User: The target is QdtA, a cupin domain protein from Nitrosomonadales annotated as a sugar 3,4-ketoisomerase.

Its sequence is: MDKQLIQRVKLLDLVCNEDDRGSLVVIEEQDNLPFIPKRIFFINVHSSSSVRAGHSSSSEELIVAVNGAVTIDLDNGEQQISLRLEEKNKALWLRPGVWLKLTEFTPGTILLVAASILFSETQYFKKPQRLSVD

The starting 74-residue minibinder is: HTPEEIRELDEELELLELNMRVARELISDHQDLLAEVKDTDQGMANFFRANVSAAKAQLAVLQRRYRVVKRIRN

Predicted starting complex, target first:
């Protein structure tokens, strides 16, 4: 059920198991782990008026809204799209160089981000970069 | 410096400022999360501490480079 939104950007479905007590969301190689993560970090947002990112990076990233919701504007240098990331069982996969901006957070939003390279190896840019093939 | 050299140095300073801002935001995000768990979950606390440490280390590298480029610019 993976969906390519624009070149170098896909929205992936994660396995989700639910019962009366909650849900378990799974990220694993067989279904939708498109790269081996070297780093996992969080974006923790308190205010709905926050604007985050507004950059591209040299890393692949997988982004999951583990709590709350966010609007993500995306630009691969040729195409632009906006999407609402609000389900724990959806993951946004960005190839290197894709520009993103994060807006319209719900209060208390937490994003989990898995990245393909270490922070010390990562470069951030103001504009989309052509760092990978389609 | 030629006008082109000044423009290149200013562009590098702007990129360094962007990269430092990212590092500072990560430090803040993970310090907040660490504060929530430090007394109750040592595994998660250690995970958040590692993220803070990596971001602080990179911030220091970026700050040193920034000072060098700024000095060359002047």
């Amino acid at each position: 059920m993976d969906k390519q939104l624009i070149q170098r950007v896909k929205l992936l479905d994660l396995v989700c198991n639910e019962d009366d007590r909650g849900s378990l969301v799974v990220i694993e190689e067989q279904d939708n782990l498109p790269f081996i993560p070297k780093r996992i970090f969080f974006i923790n947002v308190h205010s709905s008026s926050s604007v985050r990112a507004g950059h591209s990076s040299s890393s692949e990233e997988l982004i999951v809204a583990v709590n709350g919701a966010v609007t993500i504007d995306l630009d691969n240098g040729e195409q632009q799209i906006s999407l609402r990331l609000e389900e724990k069982n959806k993951a946004l996969w960005l190839r290197p160089g894709v520009w993103l901006k994060l807006t319209e957070f719900t209060p208390g939003t937490i994003l989990l981000v898995a990245a393909s390279i270490l922070f010390s190896e990562t470069q951030y840019f103001k504009k989309p970069q052509r760092l990978s093939v389609d | 410096h030629t006008p082109e050299e000044i423009r290149e140095l200013d562009e590098e300073l702007e990129l360094l400022e962007l990269n430092m801002r990212v590092a500072r935001e990560l430090i803040s995000d993970h310090q907040d999360l660490l504060a929530e768990v430090k007394d109750t979950d040592q595994g998660m606390a250690n995970f958040f501490r590692a993220n803070v440490s990596a971001a602080k280390a990179q911030l220091a590298v970026l700050q040193r480079r920034y000072r060098v480029v700024k000095r060359i610019r002047n």

What is the site like?

Advisor: One side consists of the target's strand from R39 to N44, with H46 and R52 in loops. The other includes its H55, helical F119 and S120, and the stretch from T122 to K126. The binder lays its first helix across both sides, and its second sits against the target's I40, F42, F119 and S120. All structures and effects described here are a structural model's predictions, plausible but untested by experiment.

User: What does D32→E do in the binder's first helix?

Advisor: It is predicted to strengthen binding. Aspartate hydrogen-bonds to the target's H46, while glutamate, a methylene longer, also reaches its N44. That reach probably explains the gain, and E32 joins the parent sequence, on which the next candidate is built.

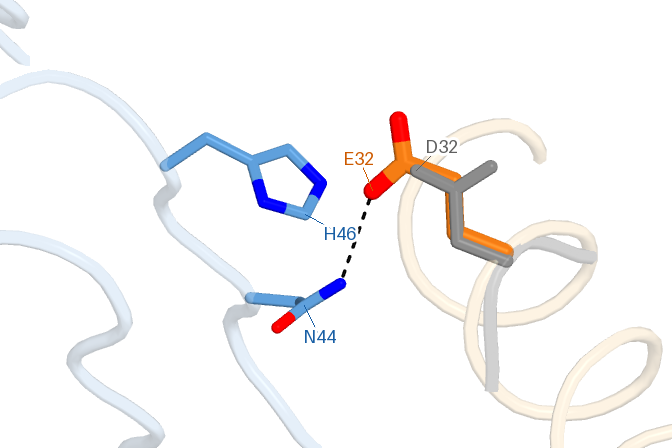
D32→E, with the old side chain gray, the new one orange, and target residues N44 and H46 blue. Throughout, dashed lines are the polar contacts of just the one model drawn; only those that persist from model to model count as bonds in the text.

User: And L26→M + D29→H?

Advisor: Computed binding falls sharply, and the binder cannot be placed reliably. In the parent sequence, which stays, L26 rests against the target's F41 and F119, and D29 forms a salt bridge with its R52. Either altered packing or the lost charge could be responsible.

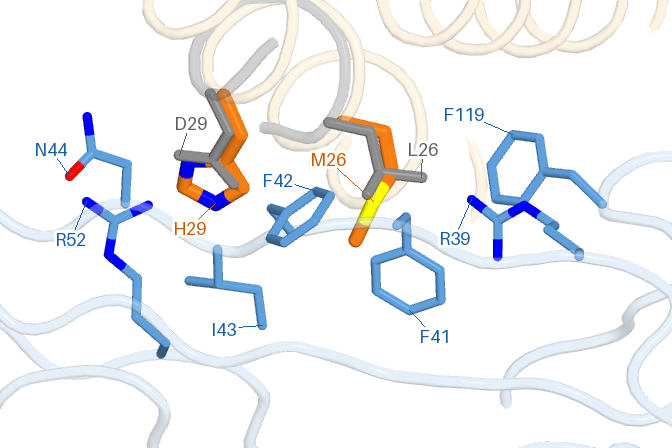
L26→M + D29→H near target residues F41, I43, N44, R52 and F119.

User: What about E32→V + L33→I?

Advisor: This candidate is predicted to bind far more weakly, has no dependable placement, and is dropped. Valine cannot make E32's hydrogen bonds, and isoleucine reshapes a side chain lying against the target's F42 and N44. Both branch near the backbone, which may also strain the helix.

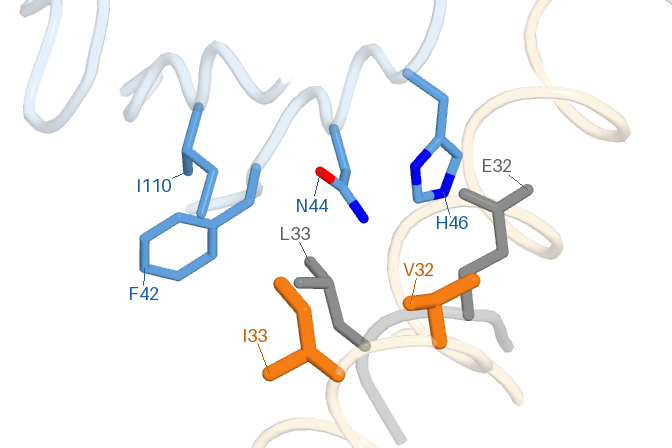
E32→V + L33→I beside target residues F42, N44, H46 and I110.

User: How does N19→E + V22→K fare?

Advisor: The pair is predicted to be very harmful, leaving the binding mode uncertain, and is not kept. The binder's N19 hydrogen-bonds to the backbone of target Y124, and V22 nestles against the target's F119 and Y124. Charges may be costly to bury among those rings.

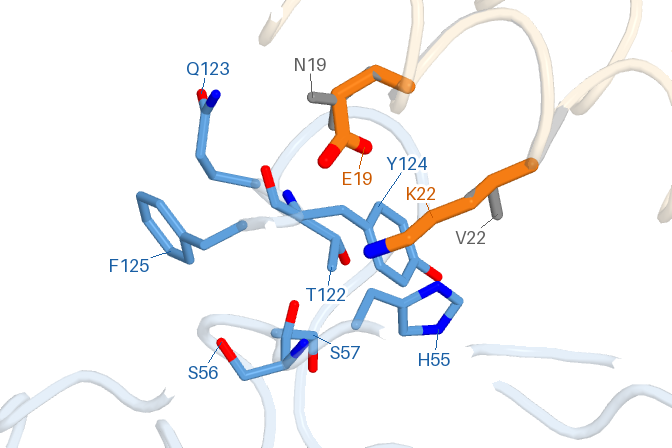
N19→E + V22→K, overlaid on the parent sequence's pose, near target residues H55, Q123 and Y124.

User: In the second helix, what does A55→Y do?

Advisor: Computed binding goes down, so alanine stays. Tyrosine still touches the target's F119 and adds a hydrogen bond to its R39, while binder D29 gains one to the backbone of target N44. However, the binder's L15 and L18 lose contact with target F125 and H55, respectively, suggesting that the bulky ring shifts the binder.

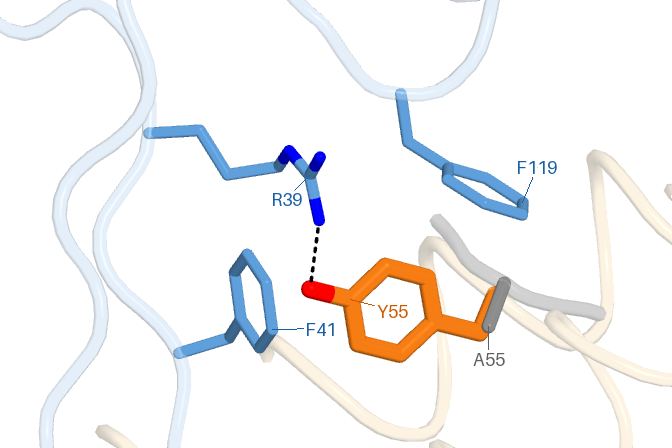
A55→Y with target residues R39, F41 and F119.

User: What happens with E32→K?

Advisor: It is predicted to weaken binding and is set aside. Lysine leans against the target's H46 without glutamate's hydrogen bonds, and binder L15 loses touch with target F125.

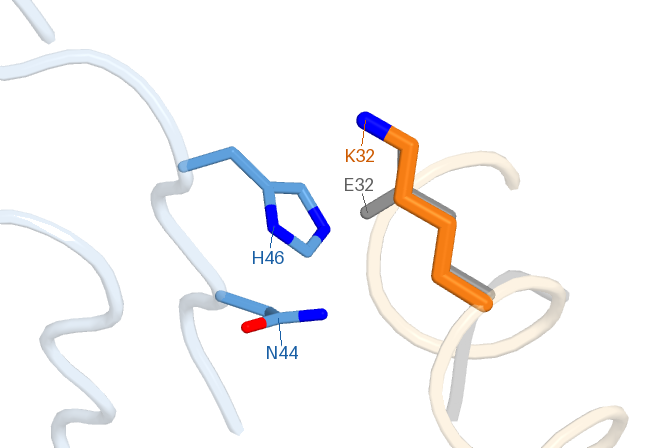
E32→K beside target residues N44 and H46.

User: And E32→N?

Advisor: This candidate is also predicted to bind more weakly. Asparagine is polar but shorter, and only grazes the target's N44 and H46. Binder L15 again parts from target F125.

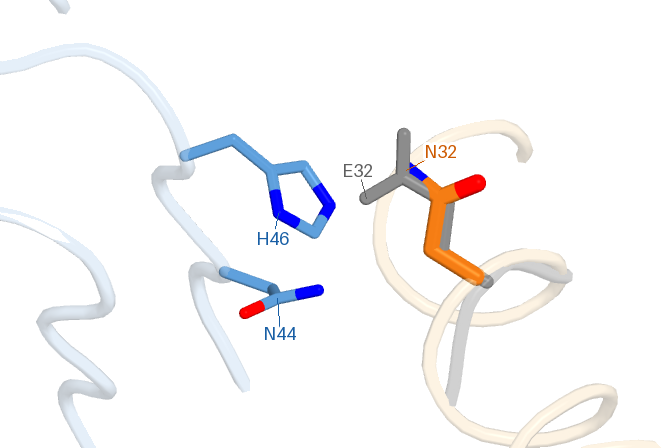
E32→N beside target residues N44 and H46.

User: What about E32→S?

Advisor: Computed binding drops. Serine keeps the hydrogen bond to target H46 but misses N44. Glutamate remains in the parent sequence, apparently because it links those target residues, as aspartate, lysine, asparagine and serine do not.

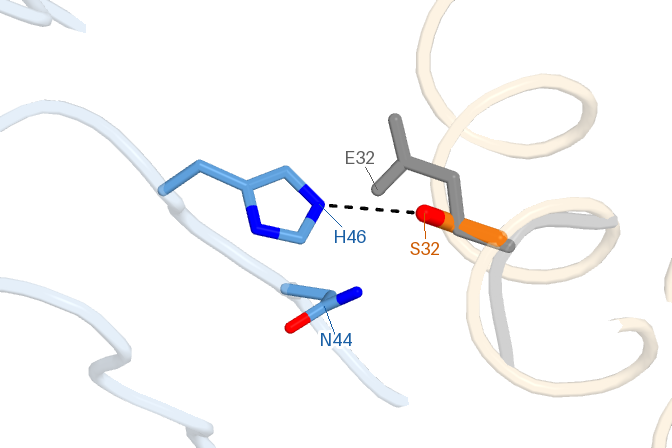
E32→S beside target residues N44 and H46.

User: How does L15→Y + F48→M + A54→V fare?

Advisor: It is predicted to bind more tightly, and all three substitutions carry forward. Where L15 touches the target's F125, tyrosine lies against its Q123 and hydrogen-bonds to it. Valine fits against target F119, which alanine hardly reaches. M48 preserves contact with target F42, and the binder's M44 now joins in. Fuller coverage of these rings may help, but no single substitution can be credited.

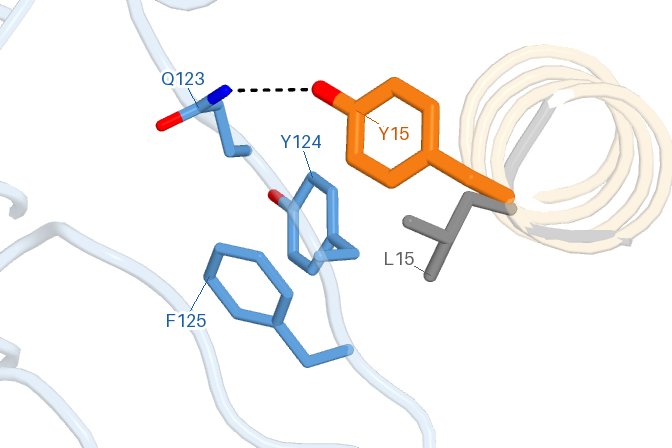
L15→Y with target residues Q123, Y124 and F125.

User: What does E25→R + E32→D do?

Advisor: It is predicted to weaken binding greatly and is discarded. E25's salt bridge with the target's R52 gives way to neighboring positive charges, which probably repel. D32 hydrogen-bonds to target H46 but gives up N44, so both changes may contribute.

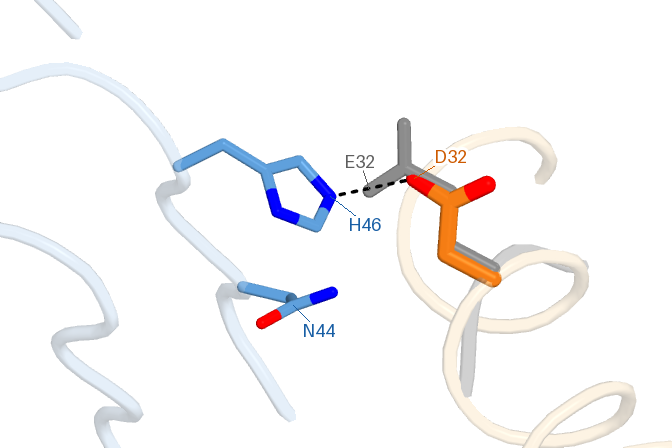
E32→D beside target residues N44 and H46.

User: And E14→V + L18→I + F47→Q?

Advisor: Computed binding plunges, with no trustworthy arrangement of the complex, so the parent sequence stands. There, E14 forms a salt bridge with target K126, L18 sits among target H55, Y124, F125 and K126, and F47 covers target I40 and F42. Disrupted hydrophobic packing is a plausible cause, though the effects cannot be separated.

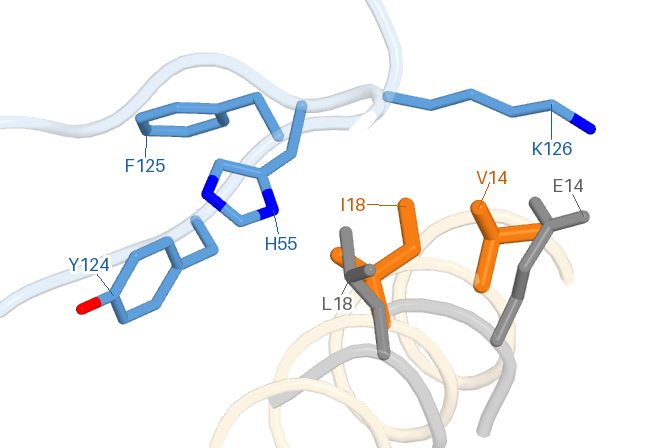
E14→V + L18→I near target residues H55, Y124, F125 and K126.

User: What about L18→M + A23→P?

Advisor: This pair is predicted to be very harmful and is left behind. No reliable complex emerges. A23 touches the target's F119 from within the first helix, which proline, lacking a backbone amide hydrogen, could distort. Whether methionine alone would fit L18's aromatic surroundings remains open.

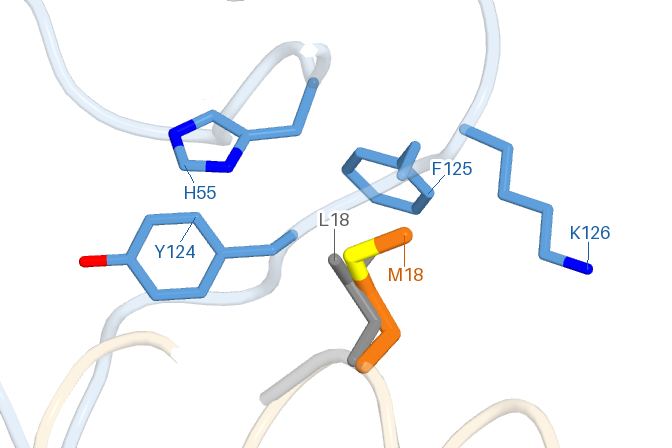
L18→M among target residues H55, Y124, F125 and K126.

User: What happens with E14→D + E36→M?

Advisor: Computed binding goes up, and both enter the parent sequence. The contacts do not explain why. The shorter D14 only brushes target K126, losing the salt bridge, and M36 has no lasting target contact where E36 grazes target H46.

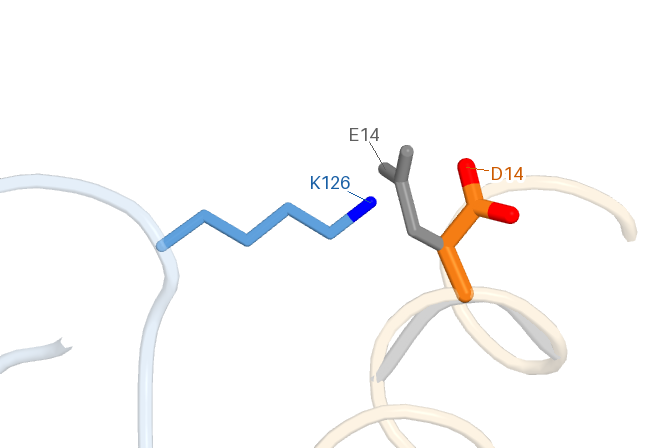
E14→D beside target residue K126.

User: How about V22→L + E32→S?

Advisor: This candidate is predicted to bind much more weakly and is not retained. L22 keeps target Y124 but trades F119 for H55, while S32 scarcely meets target N44 and H46. Binder Y15 loses its hydrogen bond to target Q123, and L18 separates from target H55 and F125. The larger leucine may crowd its neighbors, although serine alone is already unfavorable in an earlier candidate.

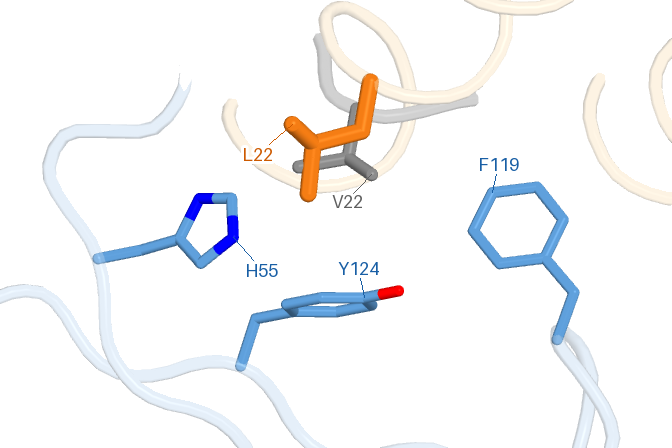
V22→L with target residues H55, F119 and Y124.

User: What does M44→F + M48→V + Q58→R do in the second helix?

Advisor: Computed binding goes far down, so none is adopted. Arginine retains glutamine's contacts with target F119 and S120 and adds hydrogen bonds to the backbone of S120 and T122. Binder position 44 still meets target F42, but the shorter V48 loses it. In the first helix, E25 loses packing against target R52, D29 loses packing against target N44, and E32 loses its hydrogen bond there. These losses seem to outweigh the additions.

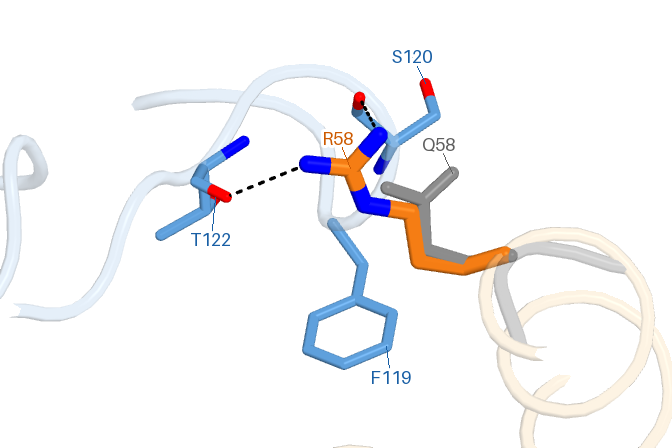
Q58→R with target residues F119, S120 and T122.

User: And E17→A?

Advisor: It is predicted to be harmless, with about the same binding. Neither side chain at this first-helix position keeps contact with the target, and the parent sequence retains E17.

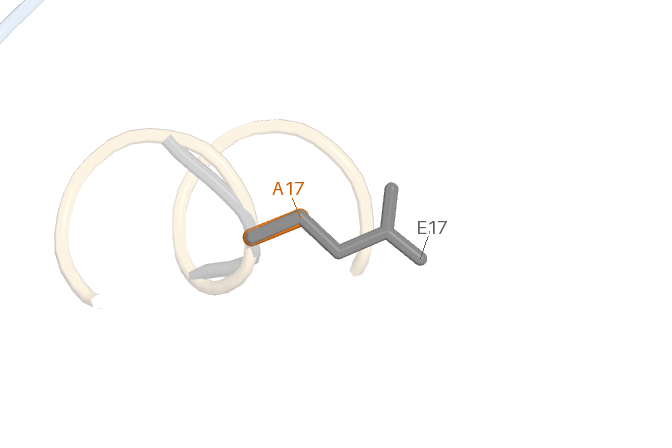
E17→A, with no target residue near enough to draw.

User: What about D29→E?

Advisor: It is predicted to weaken binding severely, so D29 stays. Glutamate preserves the contacts with target I43 and N44 and the salt bridge with R52, and adds a hydrogen bond to N44's backbone. Yet binder E25 loses its packing and salt bridge with target R52, and Y15 loses its hydrogen bond to target Q123. The extra length may displace the helix.

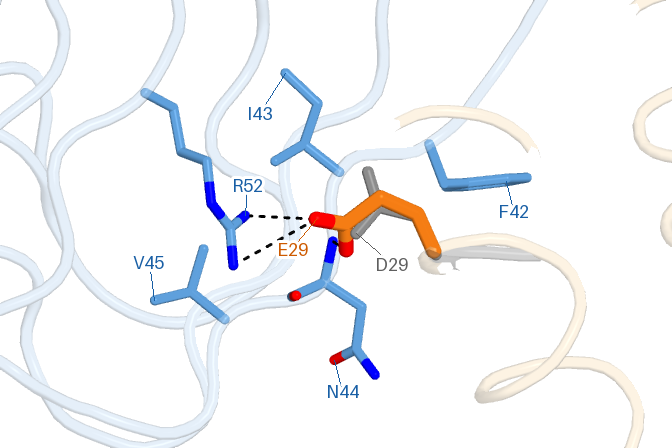
D29→E near target residues F42, I43, N44, V45 and R52.

User: How does Y15→L fare?

Advisor: The reversion is predicted to be harmful. Tyrosine now rests against the target's Q123 and F125 and hydrogen-bonds to Q123, whereas leucine merely skims that strand. This isolates a contribution from Y15, probably through its reach and hydroxyl, and it is kept.

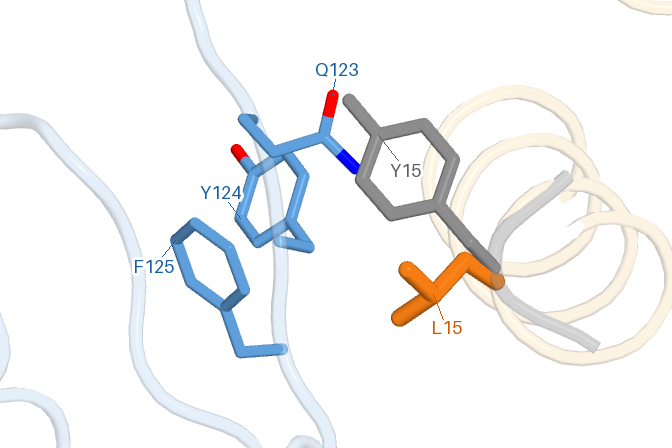
Y15→L with target residues Q123, Y124 and F125.

User: Which design is best overall?

Advisor: The one carrying E14→D + L15→Y + D32→E + E36→M + F48→M + A54→V. It is predicted to bind far more tightly than the start, with a confidently modelled interface.

Its sequence is: HTPEEIRELDEELDYLELNMRVARELISDHQELLAMVKDTDQGMANFMRANVSVAKAQLAVLQRRYRVVKRIRN

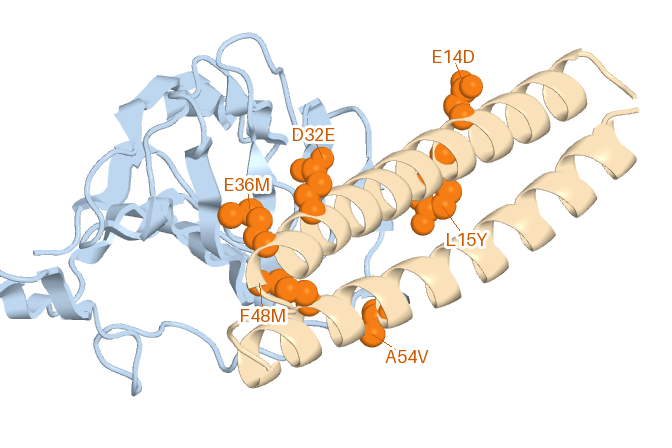
The final complex, with the target pale blue, the binder pale orange, and side chains that differ from the start as orange spheres.

User: What does this target want from a binder?

Advisor: The predictions favor hydrophobic side chains fitted around the target's aromatic rings. The binder's L18 and V22 meet target Y124; its A23, L26 and V54 meet target F119; and its L33, M44, F47 and M48 surround target F42. Binder N19, H30 and N51 hydrogen-bond to the target's backbone. Support for these positions comes from contacts or combined substitutions, so their individual importance is uncertain.

The clearest predicted preferences concern polar side chains of suitable length: tyrosine at 15 for target Q123, glutamate at 32 for target N44 and H46, and aspartate at 29, sharing target R52 with binder E25. The predictions disfavor a bulky ring at 55 and, judging from combined changes, charges at 19 and 22, a positive charge at 25 and proline at 23. They also argue against gaining a local hydrogen bond at the expense of contacts elsewhere along the first helix.